Redesigning a nanobody against a MoaD/ThiS family protein

The surface this nanobody covers is made of an exposed beta strand, the end of a neighbouring helix, and a hydrophobic patch between them, with charged side chains around the rim. It belongs to a MoaD/ThiS family protein from an unclassified member of Candidatus Bathyarchaeota. All structures and outcomes here are computed predictions, plausible but untested by experiment.

The target sequence: MKTINVKVKFIGIFKGALGGGEASIKLKEESPLRELIRELAKLSPRLGHMLIDPELGDPRPNAVILVNGMEITILNGLDTRMRNGDEVVLIPVTHGG

The starting nanobody: EVQLVESGGGLVQPGRSLTLSCAASGFSVSDFSMGWYRQAPGKQRELVAAIFREVIFYADSVKGRFTISRDNAKNSIYLQMNSLRPEDTALYYCAAYDPDTTGRMYWGQGTQVTVSS

The predicted pose of the binder on its target:
């Protein structure tokens, strides 16, 4: 079983939750993005609360998610498969005020 | 009862190393998300490093310099801090979180690390 390294960049309030803008996370190869997000949220309840609706397990109401610069809506959404060296950017959703 | 006891803090010169230890009781460190947080004067508490199962996380500010590890036999986690800088000066806390049950964070009392020439 191969492991992969994925970099996660945090923007805005997500950055504040971690005290920094980037993290590196190791996952098993072929993990879907959904699994990356779930594991990340389990590292810190503050990050998890800000990022994920706990009932739905879905980050999209709170975050725009890019994988290698592409928004996941043009990929496979949360089922997008992670590969070694992927970069995920999490950008807080702000509603005009 | 969950308890976390940190040790290993101290006053060191820039460029030196310290190892922080956190002894846990009341749960197995292999079952919880374990982490190190720090709070510098005038700043918010920030996550430094965390470990849960096969996942290890480092804040960007410490990546390459700090290493978190877990020893299941001693029910402990550690933070090896190398190439220490004045901006690493902070009160360092061990924290535990059971992601399966509540979302509640458990905290130790903290151990002071001061990096000063």
């Amino acid at each position: 079983m191969k492991t992969i390294n994925v970099k996660v960049k945090f923007i805005g309030i997500f950055k504040g939750a971690l005290g920094g803008g980037e993290a590196s996370i190791k996952l098993k190869e072929e993990s879907p993005l959904r699994e990356l997000i779930r594991e990340l949220a389990k590292l810190s309840p503050r990050l998890g609360h800000m990022l994920i609706d706990p009932e739905l397990g879905d980050p999209r109401p709170n975050a725009v998610i890019l994988v290698n610069g592409m928004e996941i809506t043009i990929l496979n959404g949360l089922d997008t498969r992670m590969r070694n060296g992927d970069e995920v950017v999490l950008i807080p959703v702000t509603h005009g005020g | 009862e969950v308890q976390l006891v940190e040790s290993g803090g101290g006053l060191v010169q820039p460029g030196r190393s310290l190892t922080l230890s956190c002894a846990a009781s009341g749960f197995s460190v292999s079952d919880f998300s374990m982490g190190w947080y720090r709070q510098a004067p005038g700043k918010q508490r920030e996550l430094v490093a965390a470990i849960f199962r096969e996942v290890i996380f480092y804040a960007d500010s410490v990546k390459g310099r700090f290493t978190i590890s877990r020893d299941n036999a001693k029910n402990s986690i550690y933070l090896q801090m190398n190439s220490l800088r004045p901006e690493d000066t902070a009160l360092y806390y061990c924290a535990a979180y059971d992601p399966d049950t509540t979302g509640r964070m458990y905290w130790g009392q903290g151990t002071q690390v001061t990096v000063s020439s």

Residues are numbered sequentially along each chain, without an antibody numbering scheme. The nanobody's CDR2 lies along the target strand around Ala23 and reaches across to Glu39 and Leu43 on the helix. CDR1 and CDR3 meet the target between Lys42 and Pro45. Each round swaps residues in the current lead, the best nanobody so far.

Round 1. What happens with Tyr58→Asn in CDR2 and Thr101→Glu in CDR3? Tyr58 only grazes the target's Glu22 and Ala23, and Thr101 has no lasting contact.

Result: The pair outperforms the starting design in silico, and both swaps are carried forward. Asn58 forms a backbone-to-backbone hydrogen bond with target Glu22, while the nanobody's Lys63 comes near the like-charged target Lys7. The smaller side chain may let the backbones approach, though this round alone cannot divide the credit.

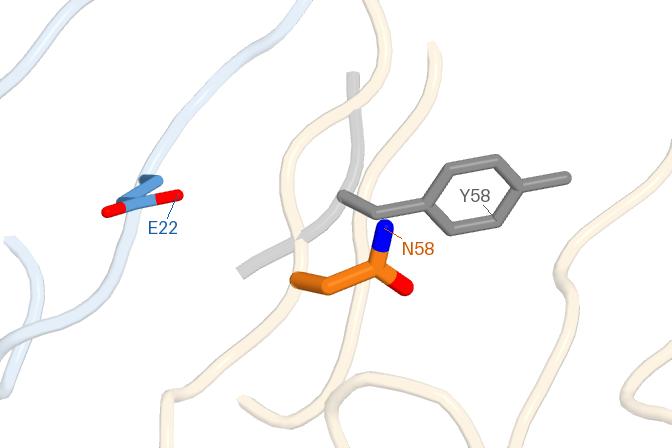
Tyr58→Asn beside target Glu22, with the old side chain in gray, the new one in orange and the target's residues in blue. Only one of the repeated predictions is pictured each time, with dashes for its possible hydrogen bonds; only those that persist from model to model count as bonds in the text.

Round 2. How does Ile56→Pro fare? The backbone of this CDR2 residue hydrogen bonds to that of Ser24 in the target strand.

Result: The modelled interface deteriorates sharply, leaving no reliable binding pose. Proline lacks an amide hydrogen and restricts the backbone, so it probably disrupts the pairing of the strands.

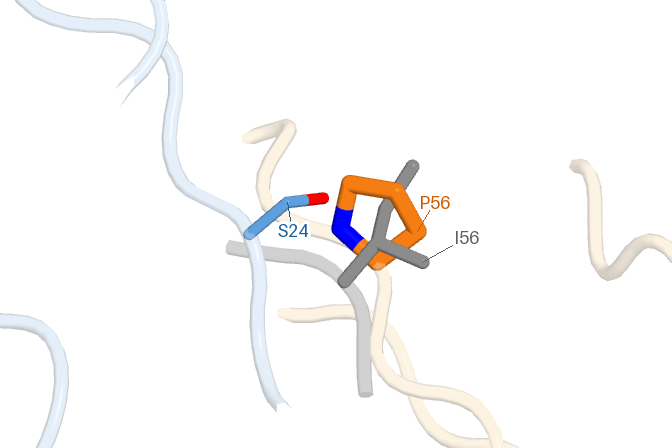
Ile56→Pro overlaid on the earlier pose, beside target Ser24.

Round 3. What does Arg53→Ile do in CDR2? The arginine forms a salt bridge with Glu39 on the target helix but also sits near the positive Lys42.

Result: The swap is predicted to be very harmful, and the nanobody can no longer be placed with confidence. Losing the salt bridge likely costs more than removing the repulsion saves.

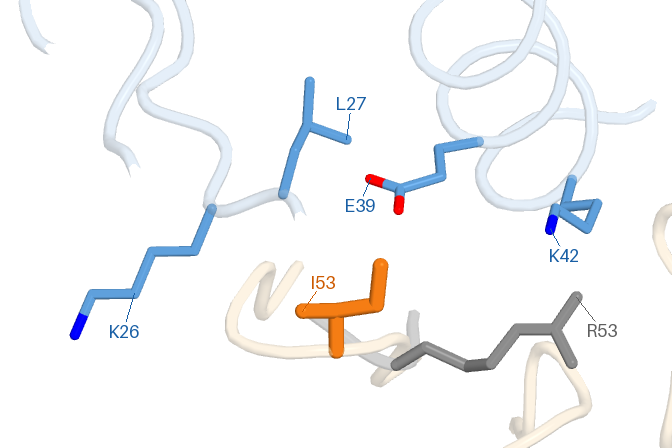
Arg53→Ile with target Lys26, Leu27, Glu39 and Lys42.

Round 4. What comes of Val55→Ile, which adds one carbon? This CDR2 valine rests against the target's Ile25, Glu39 and Leu43, between strand and helix.

Result: The swap is predicted to be harmless but brings no clear gain, so Val55 stays. Isoleucine keeps those contacts and also reaches target Leu40, and the nanobody's Lys63 is no longer close to target Lys7. The site seems to accept either branched hydrophobic residue.

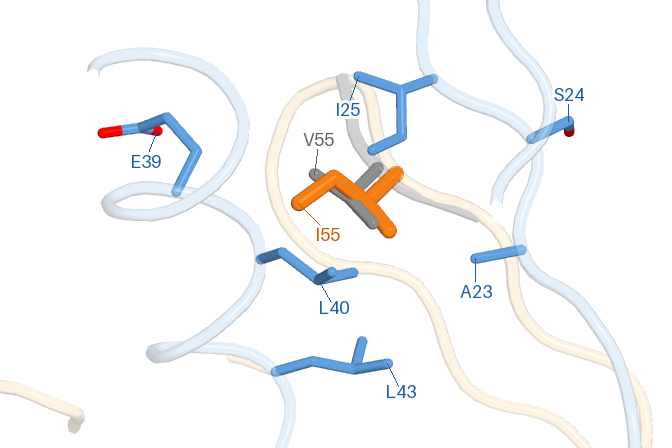
Val55→Ile among target Ile25, Glu39, Leu40 and Leu43.

Round 5. How about Ala50→Tyr? This small CDR2 residue touches the target's Leu43.

Result: The variant underperforms badly in silico and has no dependable pose. A methyl group already reaches the leucine, so there is probably no room for an aromatic ring.

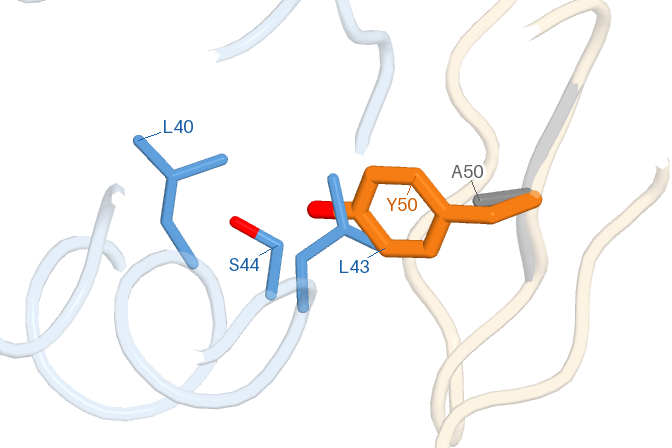
Ala50→Tyr placed on the earlier pose, near target Leu40, Leu43 and Ser44.

Round 6. What if Asn58→Tyr restores the original residue while Glu101 stays? Asn58 shares a backbone hydrogen bond with target Glu22.

Result: The modelled interface deteriorates greatly, and the pose becomes uncertain. Glu101 without Asn58 is not enough, which points to the asparagine as the useful swap in round 1. Tyrosine has the same backbone atoms, so the side chain presumably acts through fit or local conformation.

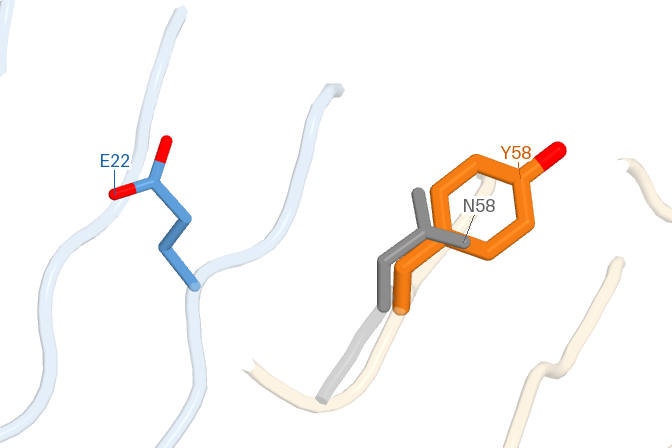
Asn58→Tyr next to target Glu22.

Round 7. What is the effect of Tyr97→Ala in CDR3? The tyrosine lies against the target's Ser44 and Pro45.

Result: This is predicted to be highly harmful, with no convincing placement on the target. Aromatic rings stack well against proline, and alanine is likely too short to cover that surface.

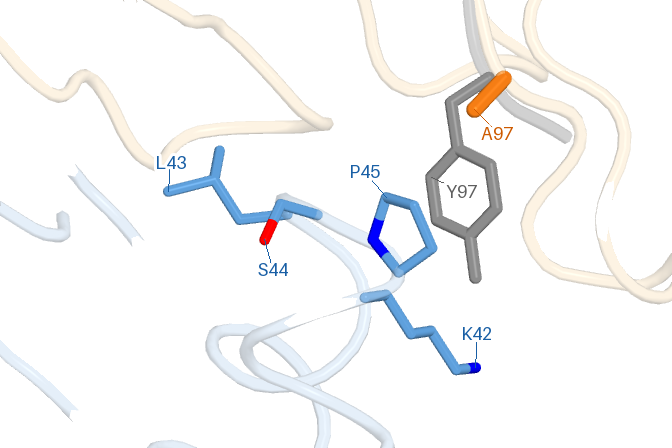
Tyr97→Ala superimposed on the earlier pose, with target Lys42 through Pro45.

Round 8. How does the design respond to Ser33→Met in CDR1? The serine touches target Leu43 and hydrogen bonds to its backbone.

Result: It underperforms by a wide margin in silico, and no settled pose emerges. Serine's small hydroxyl suits the exposed backbone at a helix end, whereas methionine cannot donate that bond and probably crowds the site.

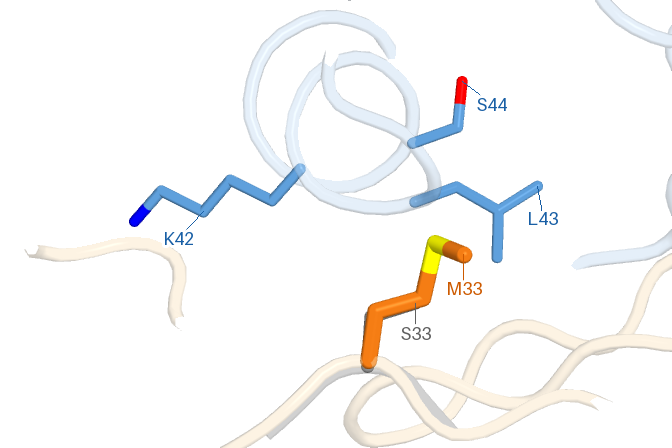
Ser33→Met set on the earlier pose, beside target Lys42, Leu43 and Ser44.

Round 9. What do Val55→Tyr and Tyr97→Leu do together? Val55 contacts the target's Ile25, Glu39 and Leu43, while Tyr97 covers its Ser44 and Pro45.

Result: The modelled interface deteriorates severely, to the point that new contacts cannot be read. Tyrosine may overfill the space at 55, and leucine may be a poor substitute for the ring at 97, but the two effects cannot be separated.

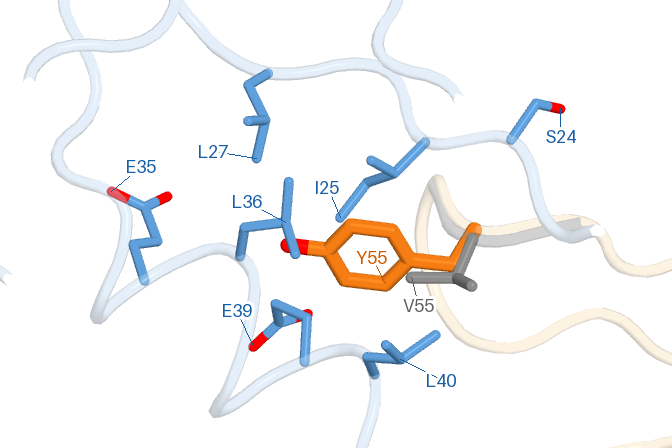
Val55→Tyr overlaid on the earlier pose, near target Ile25, Leu36, Glu39 and Leu40.

Round 10. What about Ser33→Met combined with Thr102→Leu? Ser33 bonds to the backbone of target Leu43, and Thr102 in CDR3 makes no consistent contact.

Result: The combination is predicted to be very harmful and gives no trustworthy pose. Met33 did the same alone, so it is the likely cause, and Leu102 does not rescue it.

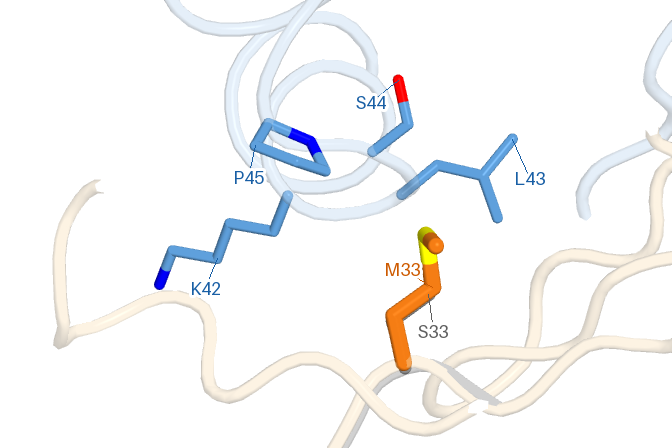
Ser33→Met placed on the earlier pose, with target Lys42 through Pro45.

Round 11. What follows from Phe57→Asn and Asn58→Arg in CDR2? Phe57 nestles against the target's Leu18, Leu43 and the stretch from Gly20 to Ala23, while Asn58 pairs with its Glu22 backbone.

Result: The variant heavily underperforms the current lead in silico, with its position unresolved. Taking a ring off the hydrophobic patch is a plausible cause, though losing Asn58 could matter too.

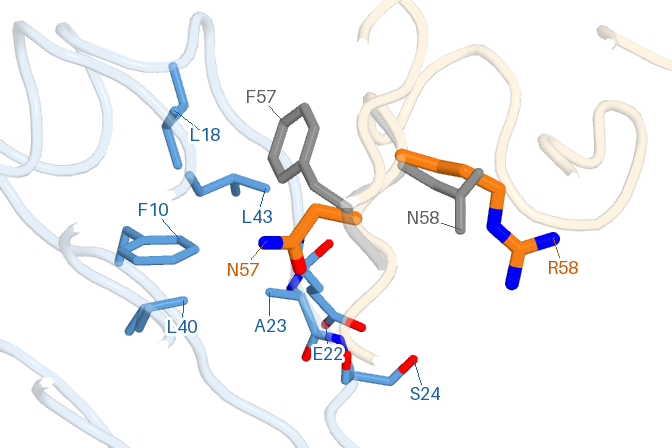
Phe57→Asn and Asn58→Arg overlaid on the earlier pose, near target Leu18, Glu22, Ala23 and Leu43.

Round 12. What does Arg53→Lys change? Arg53 bridges to target Glu39 near Lys42, and lysine carries the same charge.

Result: The modelled interface deteriorates steeply, and no firm pose remains. Positive charge alone appears insufficient. Arginine's longer reach and flat guanidinium group, which can grip a carboxylate with paired hydrogen bonds, may be what counts.

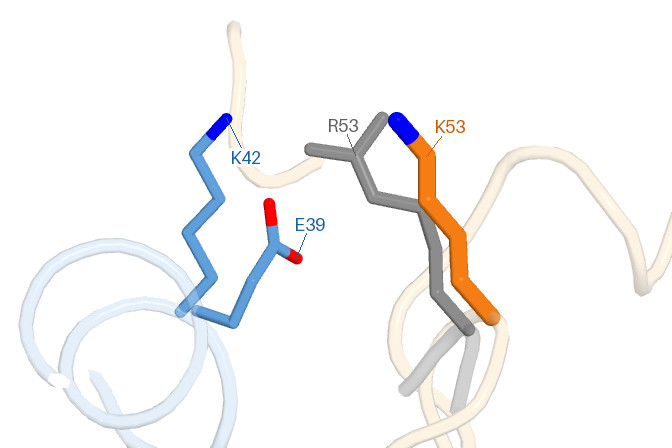
Arg53→Lys with target Glu39 and Lys42.

Round 13. How does Ser33→Asp compare? It puts a short acidic side chain where serine bonds to the backbone of target Leu43.

Result: Aspartate is predicted to be strongly harmful, leaving the binding mode undefined. Like methionine, it is larger than serine and lacks the hydroxyl donor. Its charge may also sit poorly near the carbonyls at the helix end.

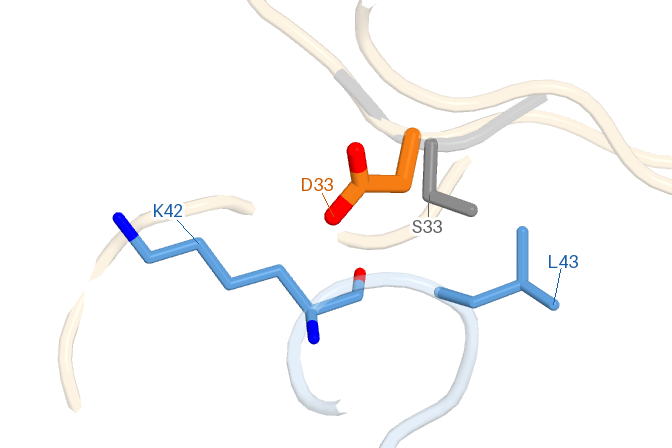
Ser33→Asp superimposed on the earlier pose, beside target Lys42 and Leu43.

Round 14. What happens with Ile56→Trp? The isoleucine meets the target through its backbone hydrogen bond with Ser24.

Result: The modelled interface improves, and this variant becomes the current lead. Trp56 keeps the bond and also lies across the target's Ser24, Ile25 and Lys26. Unlike proline, tryptophan leaves the backbone free to pair, and its broad ring probably helps by covering the strand.

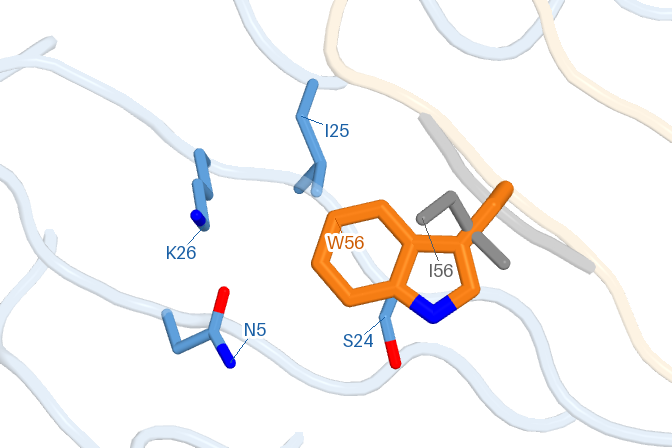
Ile56→Trp with target Asn5, Ser24, Ile25 and Lys26.

Round 15. What does reversing a charge with Arg53→Glu do? The arginine has both the target's negative Glu39 and its positive Lys42 nearby.

Result: In silico, the variant underperforms by a large margin. Glu53 still touches target Glu39, but like charges now meet where the salt bridge was, and that repulsion likely contributes to the drop. The nanobody's Ser33 also loses its close packing with target Leu43.

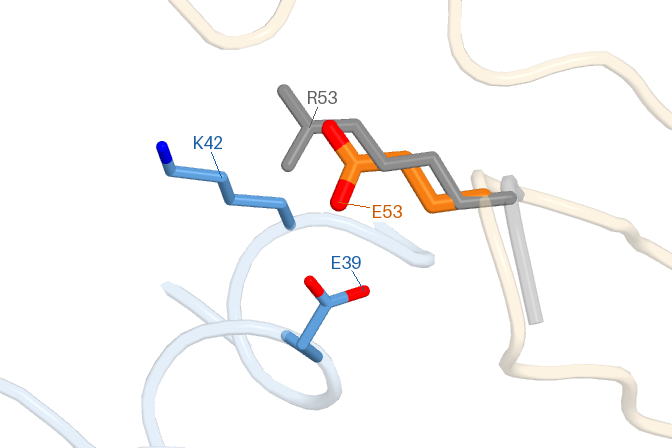
Arg53→Glu with target Glu39 and Lys42.

Round 16. How do Arg53→Tyr and Tyr97→Leu fare as a pair? Arg53 holds the salt bridge to target Glu39, and Tyr97 rests on target Ser44 and Pro45.

Result: Together they are predicted to be very harmful, and the complex has no reliable arrangement. Both positions were sensitive in earlier rounds, so either swap or both could be responsible.

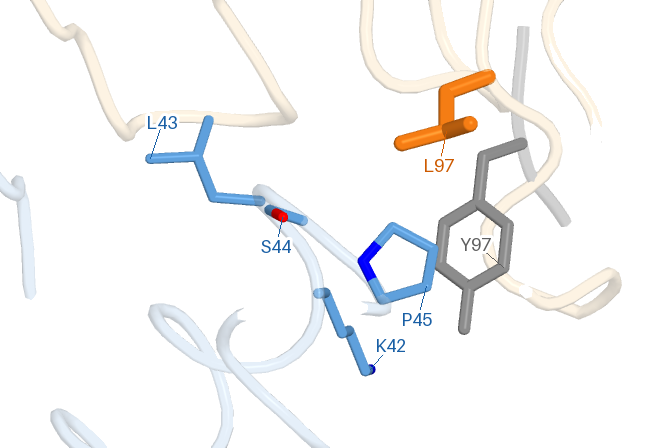
Tyr97→Leu near target Lys42, Leu43, Ser44 and Pro45.

Round 17. What about the neutral, polar swap Arg53→Asn? It replaces the partner of target Glu39 and removes a positive charge near target Lys42.

Result: The modelled interface deteriorates, though less drastically than with the other swaps here. Asn53 hydrogen bonds to target Glu39, which probably recovers part of what arginine provides, without the attraction of opposite charges.

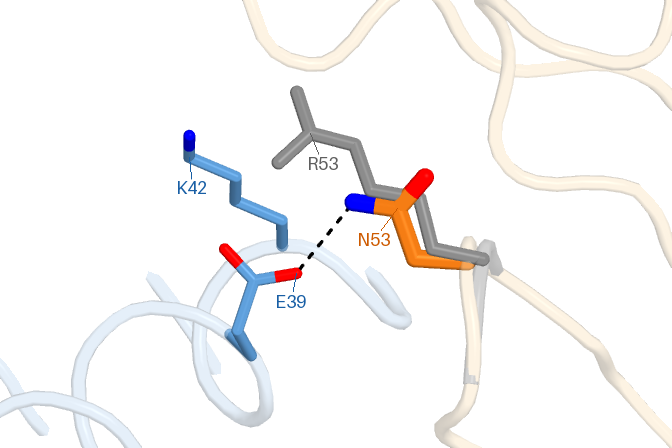
Arg53→Asn with target Glu39 and Lys42.

Round 18. What comes of Met105→Tyr in CDR3? The methionine leans on the target's Pro45.

Result: The swap is predicted to be helpful and is kept. Tyr105 also contacts Pro45, perhaps offering it a flatter, more rigid face. Elsewhere, the nanobody's Val55 reaches target Leu40, its Asp60 gains a backbone hydrogen bond with target Gly20, and its Tyr97 leaves target Ser44. Some of the gain may therefore come from a small shift in how the nanobody sits.

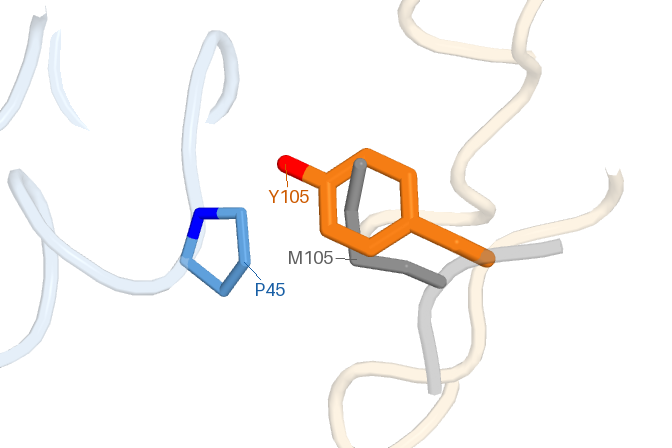
Met105→Tyr beside target Pro45.

The best design overall comes from round 18 and carries Ile56→Trp, Tyr58→Asn, Thr101→Glu and Met105→Tyr. It far outperforms the starting nanobody in silico, and its interface is predicted with confidence.

Its sequence: EVQLVESGGGLVQPGRSLTLSCAASGFSVSDFSMGWYRQAPGKQRELVAAIFREVWFNADSVKGRFTISRDNAKNSIYLQMNSLRPEDTALYYCAAYDPDETGRYYWGQGTQVTVSS

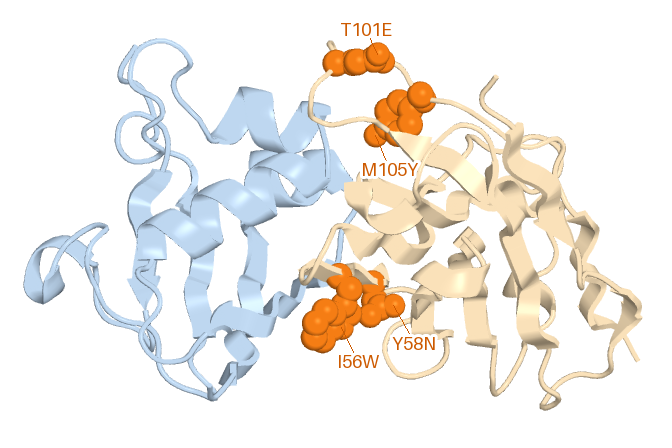
The whole final complex, with the target in pale blue, the nanobody in pale orange and the side chains that differ from the start as orange spheres.

For this target, the predictions favor a binder whose backbone runs along the exposed strand and its adjoining loop. Nanobody positions 54, 56, 58 and 60 pair with the target's Lys26, Ser24, Glu22 and Gly20, respectively. Of the residues tried, broad tryptophan does best at 56 and compact asparagine at 58. Beside them, Phe57, a small Ala50 and valine or isoleucine at 55 cover the hydrophobic patch around target Leu43.

Along the helix, the predictions favor arginine at 53 for target Glu39, serine's small hydroxyl at 33 for the backbone of target Leu43, and aromatic rings at 97 and 105 for target Pro45. They argue against proline at 56, bulk at 50 or 58, a larger or acidic residue at 33, trimming the ring at 97, and every tested replacement for Arg53, even lysine.